An arginine near the end of a helix is the landmark of this site, where residues from both antibody chains converge. The target is a DUF3828 domain-containing protein from Acidobacteriota, and the binder is an Fv with heavy (HC) and light (LC) chains. All structures and outcomes here are model predictions, untested by experiment.

Target: MIKAGRASLCAIIALCFFTSLWSQESADDSLPKVALVADNVGPRQIEELTSKSVPRDYAYAWKTMAEALEGNRPNLLGAYFTGFAKDNLVQRIADQKRTGIHTRYVDQGHKLEAIFYSPAGDAMQLRDRARLEIQIMDGSSVIHREQVNLQYLVLMTPGADRWLVRDLETTPEVHP

Starting Fv: VH: QVQLVQSGGGLVKPGGSLRLSCAASGFTFNYAQMSWIRQAPGKGLEWVSDIFWIVSRAEYADFVKGRLTISRDNVKNSMYLHMNSLRVEDTAVYYCARLDAKSSVWGQGTLVTVSA VL: EIVMTQSPGTLSLSPGETATLSCRASQMVDSDRLAWYQQRRGQAPRLLIYGASNRATDTPDRFRGSGSGTDFILTISRLEPEDFAVYYCQYTHKLILTFGQGTKLEIK

Numbering is sequential along each chain, and residues without an HC or LC label belong to the target. The arginine is Arg98. Initially, HC CDR3 and the LC meet its helix, while HC CDR2 lies against strands carrying Ile134, His144 and Glu146. Each mutant is built on the running best and compared with it.

## Mutant 1

HC I54L with LC T92H comes out ahead in the prediction. In CDR2, HC Leu54 keeps the hydrophobic contact with Ile134 but loses Leu150. In CDR3, LC His92 rests against Thr99, as threonine did. These contacts do not explain the gain, but both substitutions carry forward.

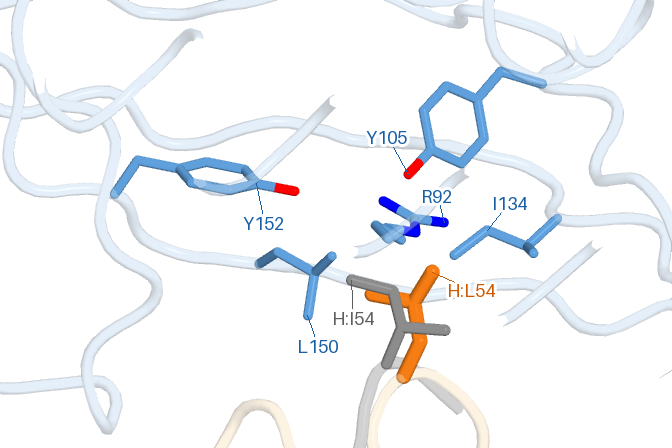
HC I54L near Ile134 and Leu150, with the old side chain gray, the new one orange and target residues blue. Dashes in these pictures mark polar contacts in a single prediction; the text follows the consensus of the predictions, so the two can differ.

## Mutant 2

HC N30Q with HC S56Y underperforms badly in silico, yielding no reliable complex. HC Asn30 only grazed Thr170, whereas HC Ser56 hydrogen-bonded to Glu146 through both backbone and side chain. Tyrosine may be too bulky for that arrangement, though neither substitution is tested alone.

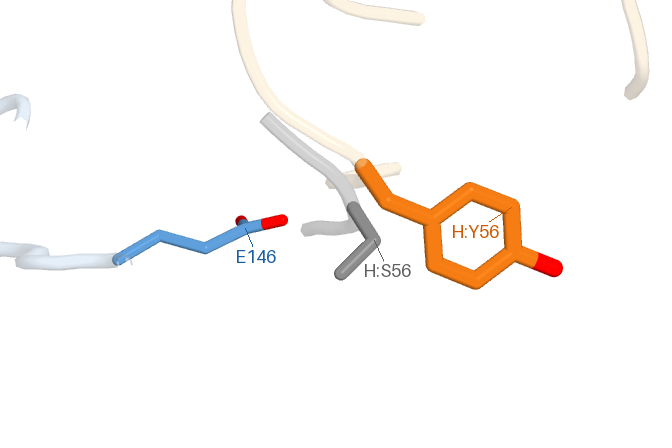
HC S56Y beside Glu146.

## Mutant 3

HC D100Y leaves predicted binding essentially unchanged. Tyrosine removes a negative charge near Asp95, leans on Gln91 and preserves the backbone hydrogen bond to Arg98, while LC Leu95 picks up Ile101. The apparent charge repulsion may therefore cost little. Aspartate stays.

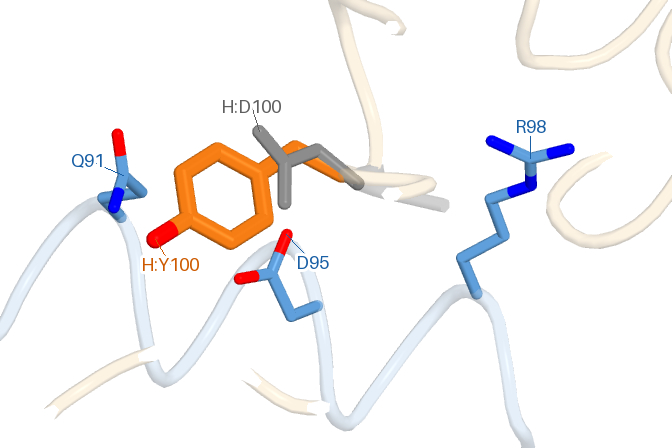
HC D100Y with Gln91, Asp95 and Arg98.

## Mutant 4

With LC H92T and LC K94G, predicted binding is weaker. The restored LC Thr92 still meets Thr99. LC Lys94 brushed Asp138, whereas glycine skims Thr99 and Ile101. HC Arg57 gains Ile136, and HC Tyr31 stops resting on Glu169. Losing the histidine, or a positive charge near Asp138, could account for the decline.

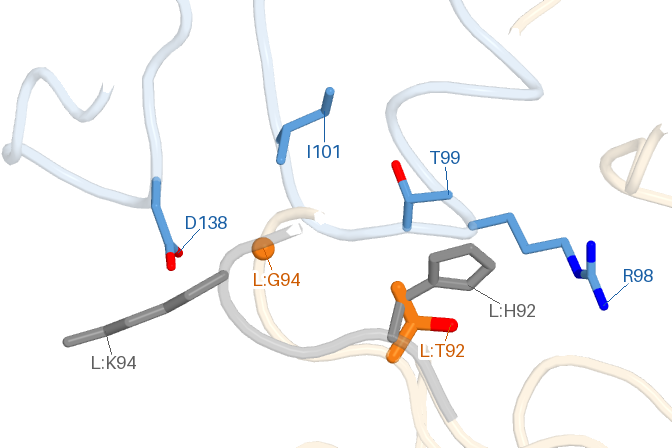
LC H92T and LC K94G near Thr99, Ile101 and Asp138.

## Mutant 5

HC Y31W with HC S103G falls far behind in the prediction. In CDR1, HC Tyr31 hydrogen-bonded to the backbone of Leu168, Glu169 and Thr170. Tryptophan gives up those bonds and lies against Arg92, Tyr152 and Thr170. HC Gly103 loses serine's faint contact with Arg98, and HC Arg57 loses its bond to His144. Extra packing elsewhere apparently fails to compensate.

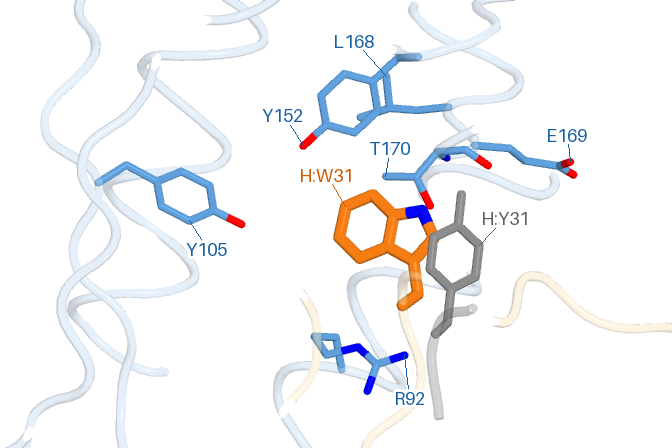
HC Y31W among Arg92, Tyr152, Leu168, Glu169 and Thr170.

## Mutant 6

Predicted binding is much weaker with HC L99D and LC D32Y. HC Asp99 forms a salt bridge with Arg98, which leucine hardly reached, but the binder shifts and HC Asp100 loses its backbone bond to that arginine. LC Tyr32, like the aspartate, only brushes Lys97 and Arg98. A new salt bridge is no guarantee of improvement.

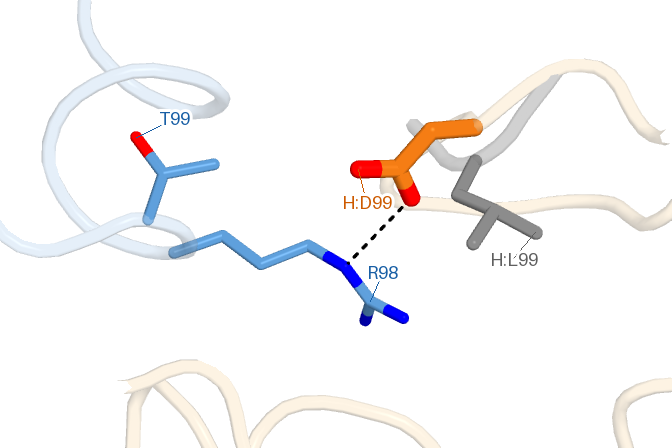
HC L99D beside Arg98 and Thr99.

## Mutant 7

HC Y31L with LC K94R comes out about level in the prediction. HC Leu31 abandons tyrosine's hydrogen bonds and just reaches Thr170. LC Arg94 turns a marginal contact with Asp138 into a salt bridge, while HC Leu99 and LC His92 gain hydrogen bonds to Arg98. Gains and losses plausibly cancel, and neither substitution is kept.

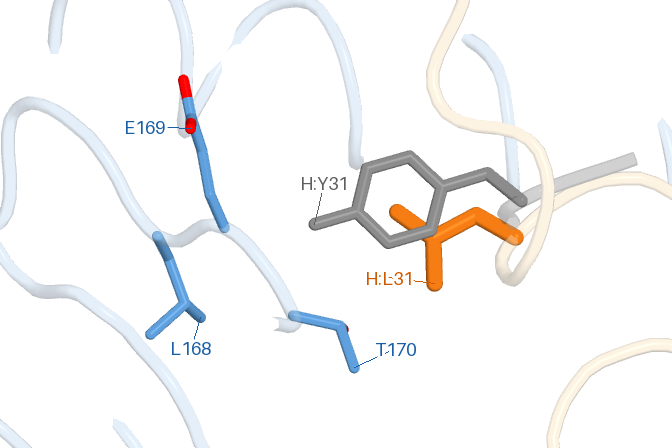
HC Y31L near Leu168, Glu169 and Thr170.

## Mutant 8

HC L99A with HC D100H underperforms in silico. HC Ala99 trades a glancing contact with Arg98 for one with Asp95. HC His100 bonds to Gln91 and retains the backbone bond to Arg98. Farther away, HC Tyr31 loosens from Glu169 and Thr170, and HC Arg57 loses its bond to His144, which may outweigh the local gain.

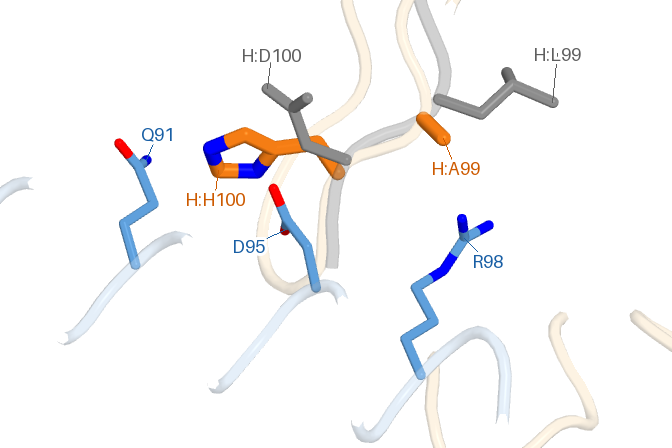
HC L99A and HC D100H with Gln91, Asp95 and Arg98.

## Mutant 9

HC L54D with HC D100Y comes out far behind in the prediction, without a dependable binding pose. Since HC D100Y alone was neutral, HC L54D is the likelier cause. HC Leu54 lay against Ile134, and a carboxylate on that hydrophobic patch would probably shed water with little in return.

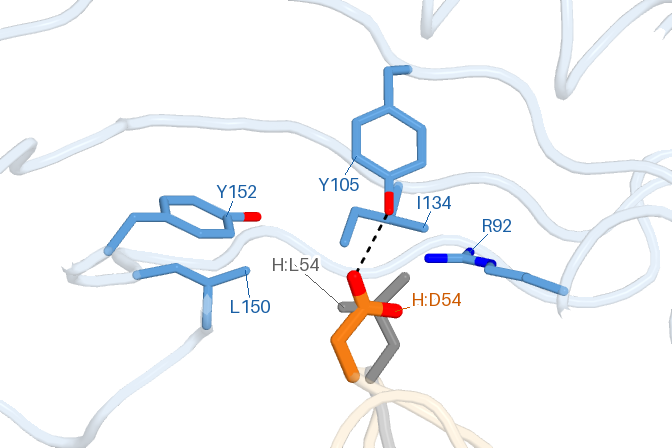
HC L54D near Tyr105, Ile134, Leu150 and Tyr152.

## Mutant 10

For HC V55Y with LC D32Q, predicted binding is far weaker, and the model cannot place the binder with confidence. HC Val55 nestled against Ile134, His144 and Glu146, where an aromatic ring may not fit. Removing the charge of LC Asp32 near Lys97 and Arg98 could also contribute.

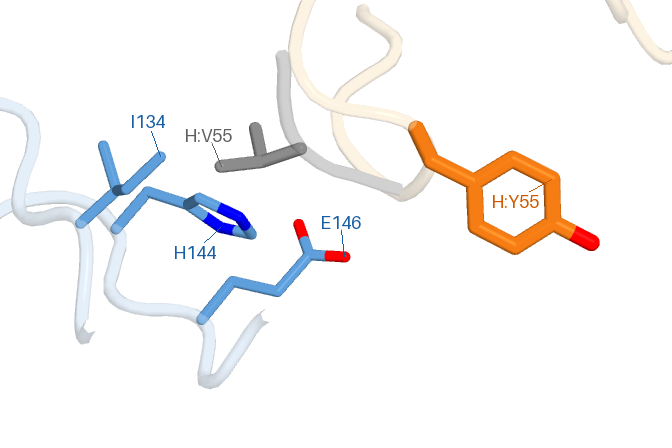
HC V55Y with Ile134, His144 and Glu146.

## Mutant 11

HC R57F with LC Q90K underperforms by a wide margin in silico, leaving the pose uncertain. HC Arg57 hydrogen-bonded to His144 and the Ile143 backbone, which a phenyl ring cannot do. LC Gln90 bonded to Arg98, where lysine would bring a repelling charge. Their effects cannot be separated here.

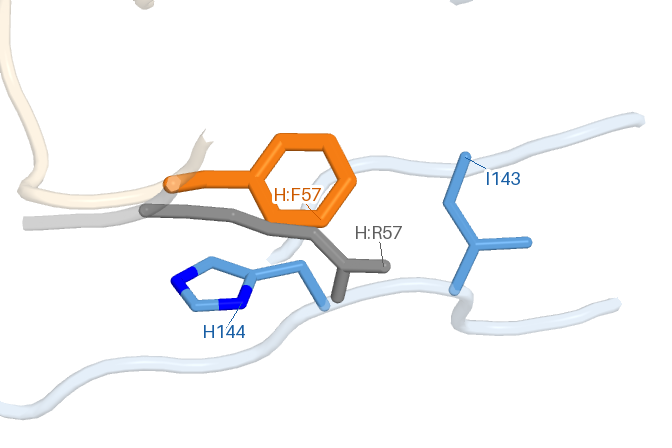
HC R57F beside Ile143 and His144.

## Mutant 12

HC Y31F comes out behind in the prediction. Without the hydroxyl, the bonds to the backbone of Leu168 through Thr170 disappear. Phenylalanine instead contacts Arg92, Tyr152 and Thr170, with a backbone bond to Arg92. HC Asn30 gains a bond to Thr170, but HC Arg57 loses its bond to His144. This isolated substitution suggests that the hydroxyl helps position the loop.

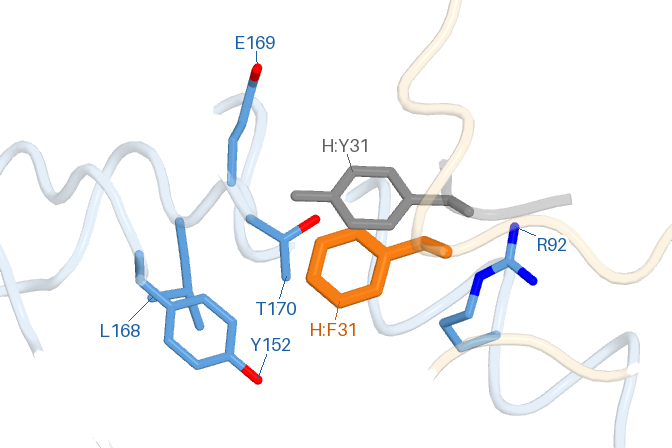
HC Y31F among Arg92, Tyr152, Leu168, Glu169 and Thr170.

## Mutant 13

LC D32Y with LC A35S makes predicted binding much weaker, and no trustworthy complex emerges. Both original CDR1 residues only skirted Arg98, with LC Asp32 also near Lys97. Every mutant replacing this aspartate has fared very poorly, hinting that its charge matters, although each carried a second substitution.

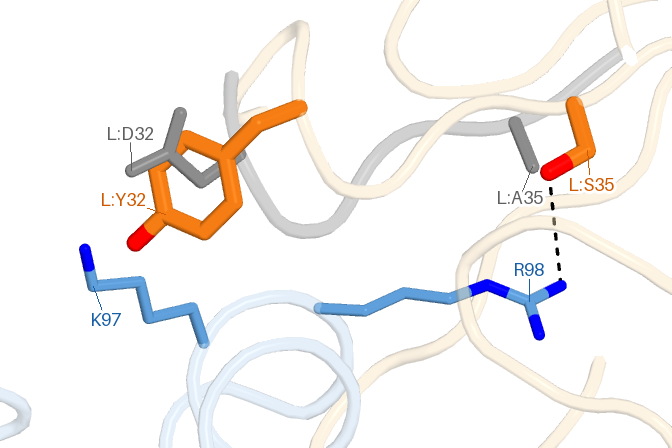
LC D32Y and LC A35S near Lys97 and Arg98.

## Mutant 14

HC V55T with HC R57Y outperforms the running best in silico, and both carry forward. HC Thr55, similar in shape to valine, keeps Ile134 but releases His144 and Glu146. HC Tyr57 exchanges arginine's hydrogen bonds for packing against Ile136, Ile143 and His144, a surface that plausibly suits a ring.

Elsewhere, HC Thr28 bonds to Glu169 and HC Asn30 to Thr170, while HC Tyr31 loses part of its grip and HC Asp100 loses its backbone bond to Arg98. The gain belongs to the pair.

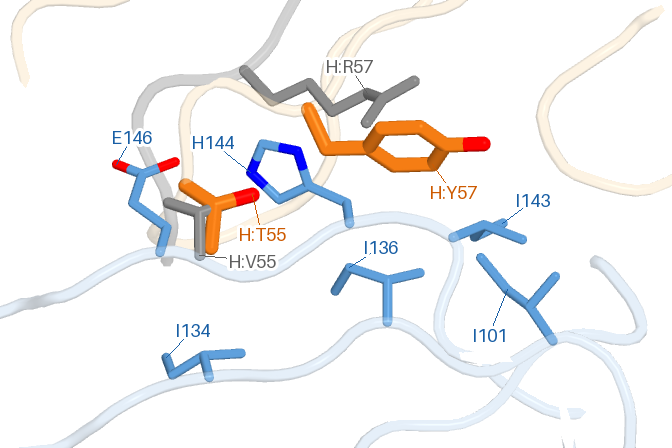
HC V55T and HC R57Y with Ile134, Ile136, Ile143, His144 and Glu146.

## Mutant 15

HC Q33T makes no appreciable difference in silico and is not kept. HC Gln33 in CDR1 scarcely reached Thr99, and threonine has no stable target contact. HC Trp53 gains Leu69, while HC Thr28 loses its bond to Glu169. The glutamine seems to contribute little.

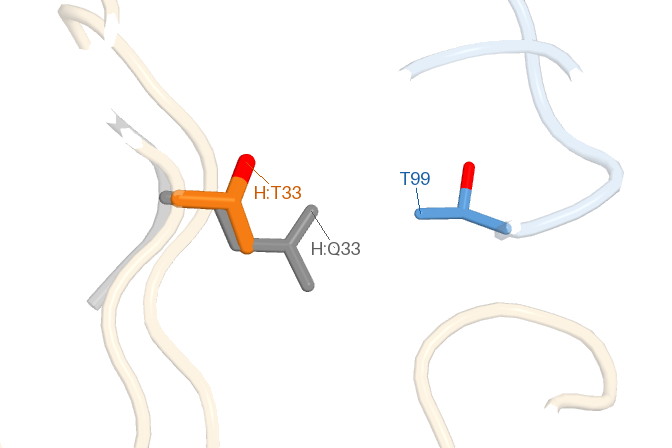
HC Q33T near Thr99.

## Mutant 16

With HC Q33I, predicted binding is stronger, and the substitution is kept. Isoleucine makes only light contact with Asp95 and Thr99, but HC Asp100 recovers its backbone bond to Arg98. The benefit may be indirect, with a side chain larger and more hydrophobic than threonine supporting the neighboring CDR3.

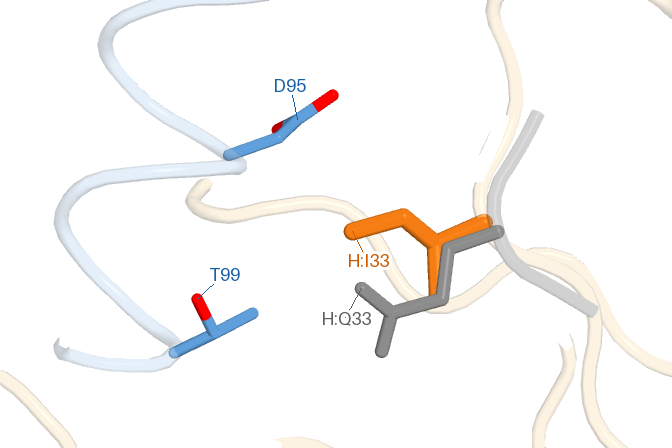
HC Q33I near Asp95 and Thr99.

## The resulting design

Mutant 16 is the overall best, combining HC Q33I, I54L, V55T and R57Y with LC T92H. It comes out far ahead of the start in the prediction, with a confidently modelled interface.

Final Fv: VH: QVQLVQSGGGLVKPGGSLRLSCAASGFTFNYAIMSWIRQAPGKGLEWVSDIFWLTSYAEYADFVKGRLTISRDNVKNSMYLHMNSLRVEDTAVYYCARLDAKSSVWGQGTLVTVSA VL: EIVMTQSPGTLSLSPGETATLSCRASQMVDSDRLAWYQQRRGQAPRLLIYGASNRATDTPDRFRGSGSGTDFILTISRLEPEDFAVYYCQYHHKLILTFGQGTKLEIK

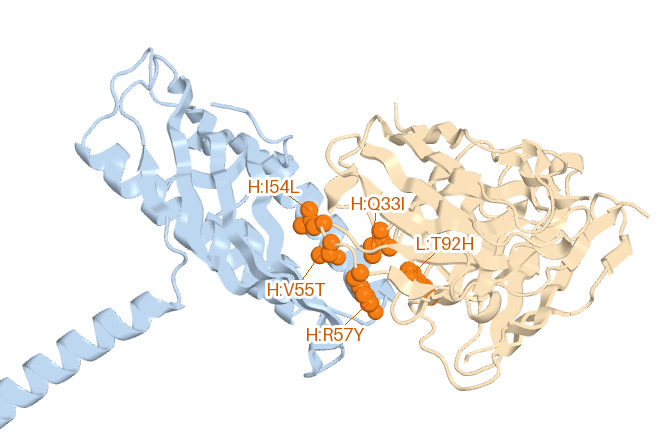
The final complex, with the target pale blue, the binder pale orange and side chains differing from the start as orange spheres.

## What this target wants

Around Arg98, the predictions favor hydrogen bonds from the backbones of HC Leu99 and HC Asp100, and from LC Gln90 and LC Arg33. HC Ala101 and LC His92 lie against the same helix, with HC Ile33 apparently in support. A positive side chain at LC position 94 complements Asp138.

On the strands, they favor aliphatic HC Leu54 against Ile134 and Leu150, compact HC Thr55, small HC Ser56 bonding to Glu146, and aromatic HC Tyr57 over Ile136 and Ile143. HC Phe52 and HC Trp53, never varied, cover Ile101 and Arg92 respectively. At HC position 31, tyrosine is preferred to phenylalanine, probably because its hydroxyl reaches the backbone around Leu168.

The predictions argue against a negative charge at HC position 54. With less certainty, because the substitutions came in pairs, they also disfavor bulky rings at HC positions 55 and 56, tryptophan at HC 31, aspartate at HC 99, lysine at LC 90 and replacing LC Asp32.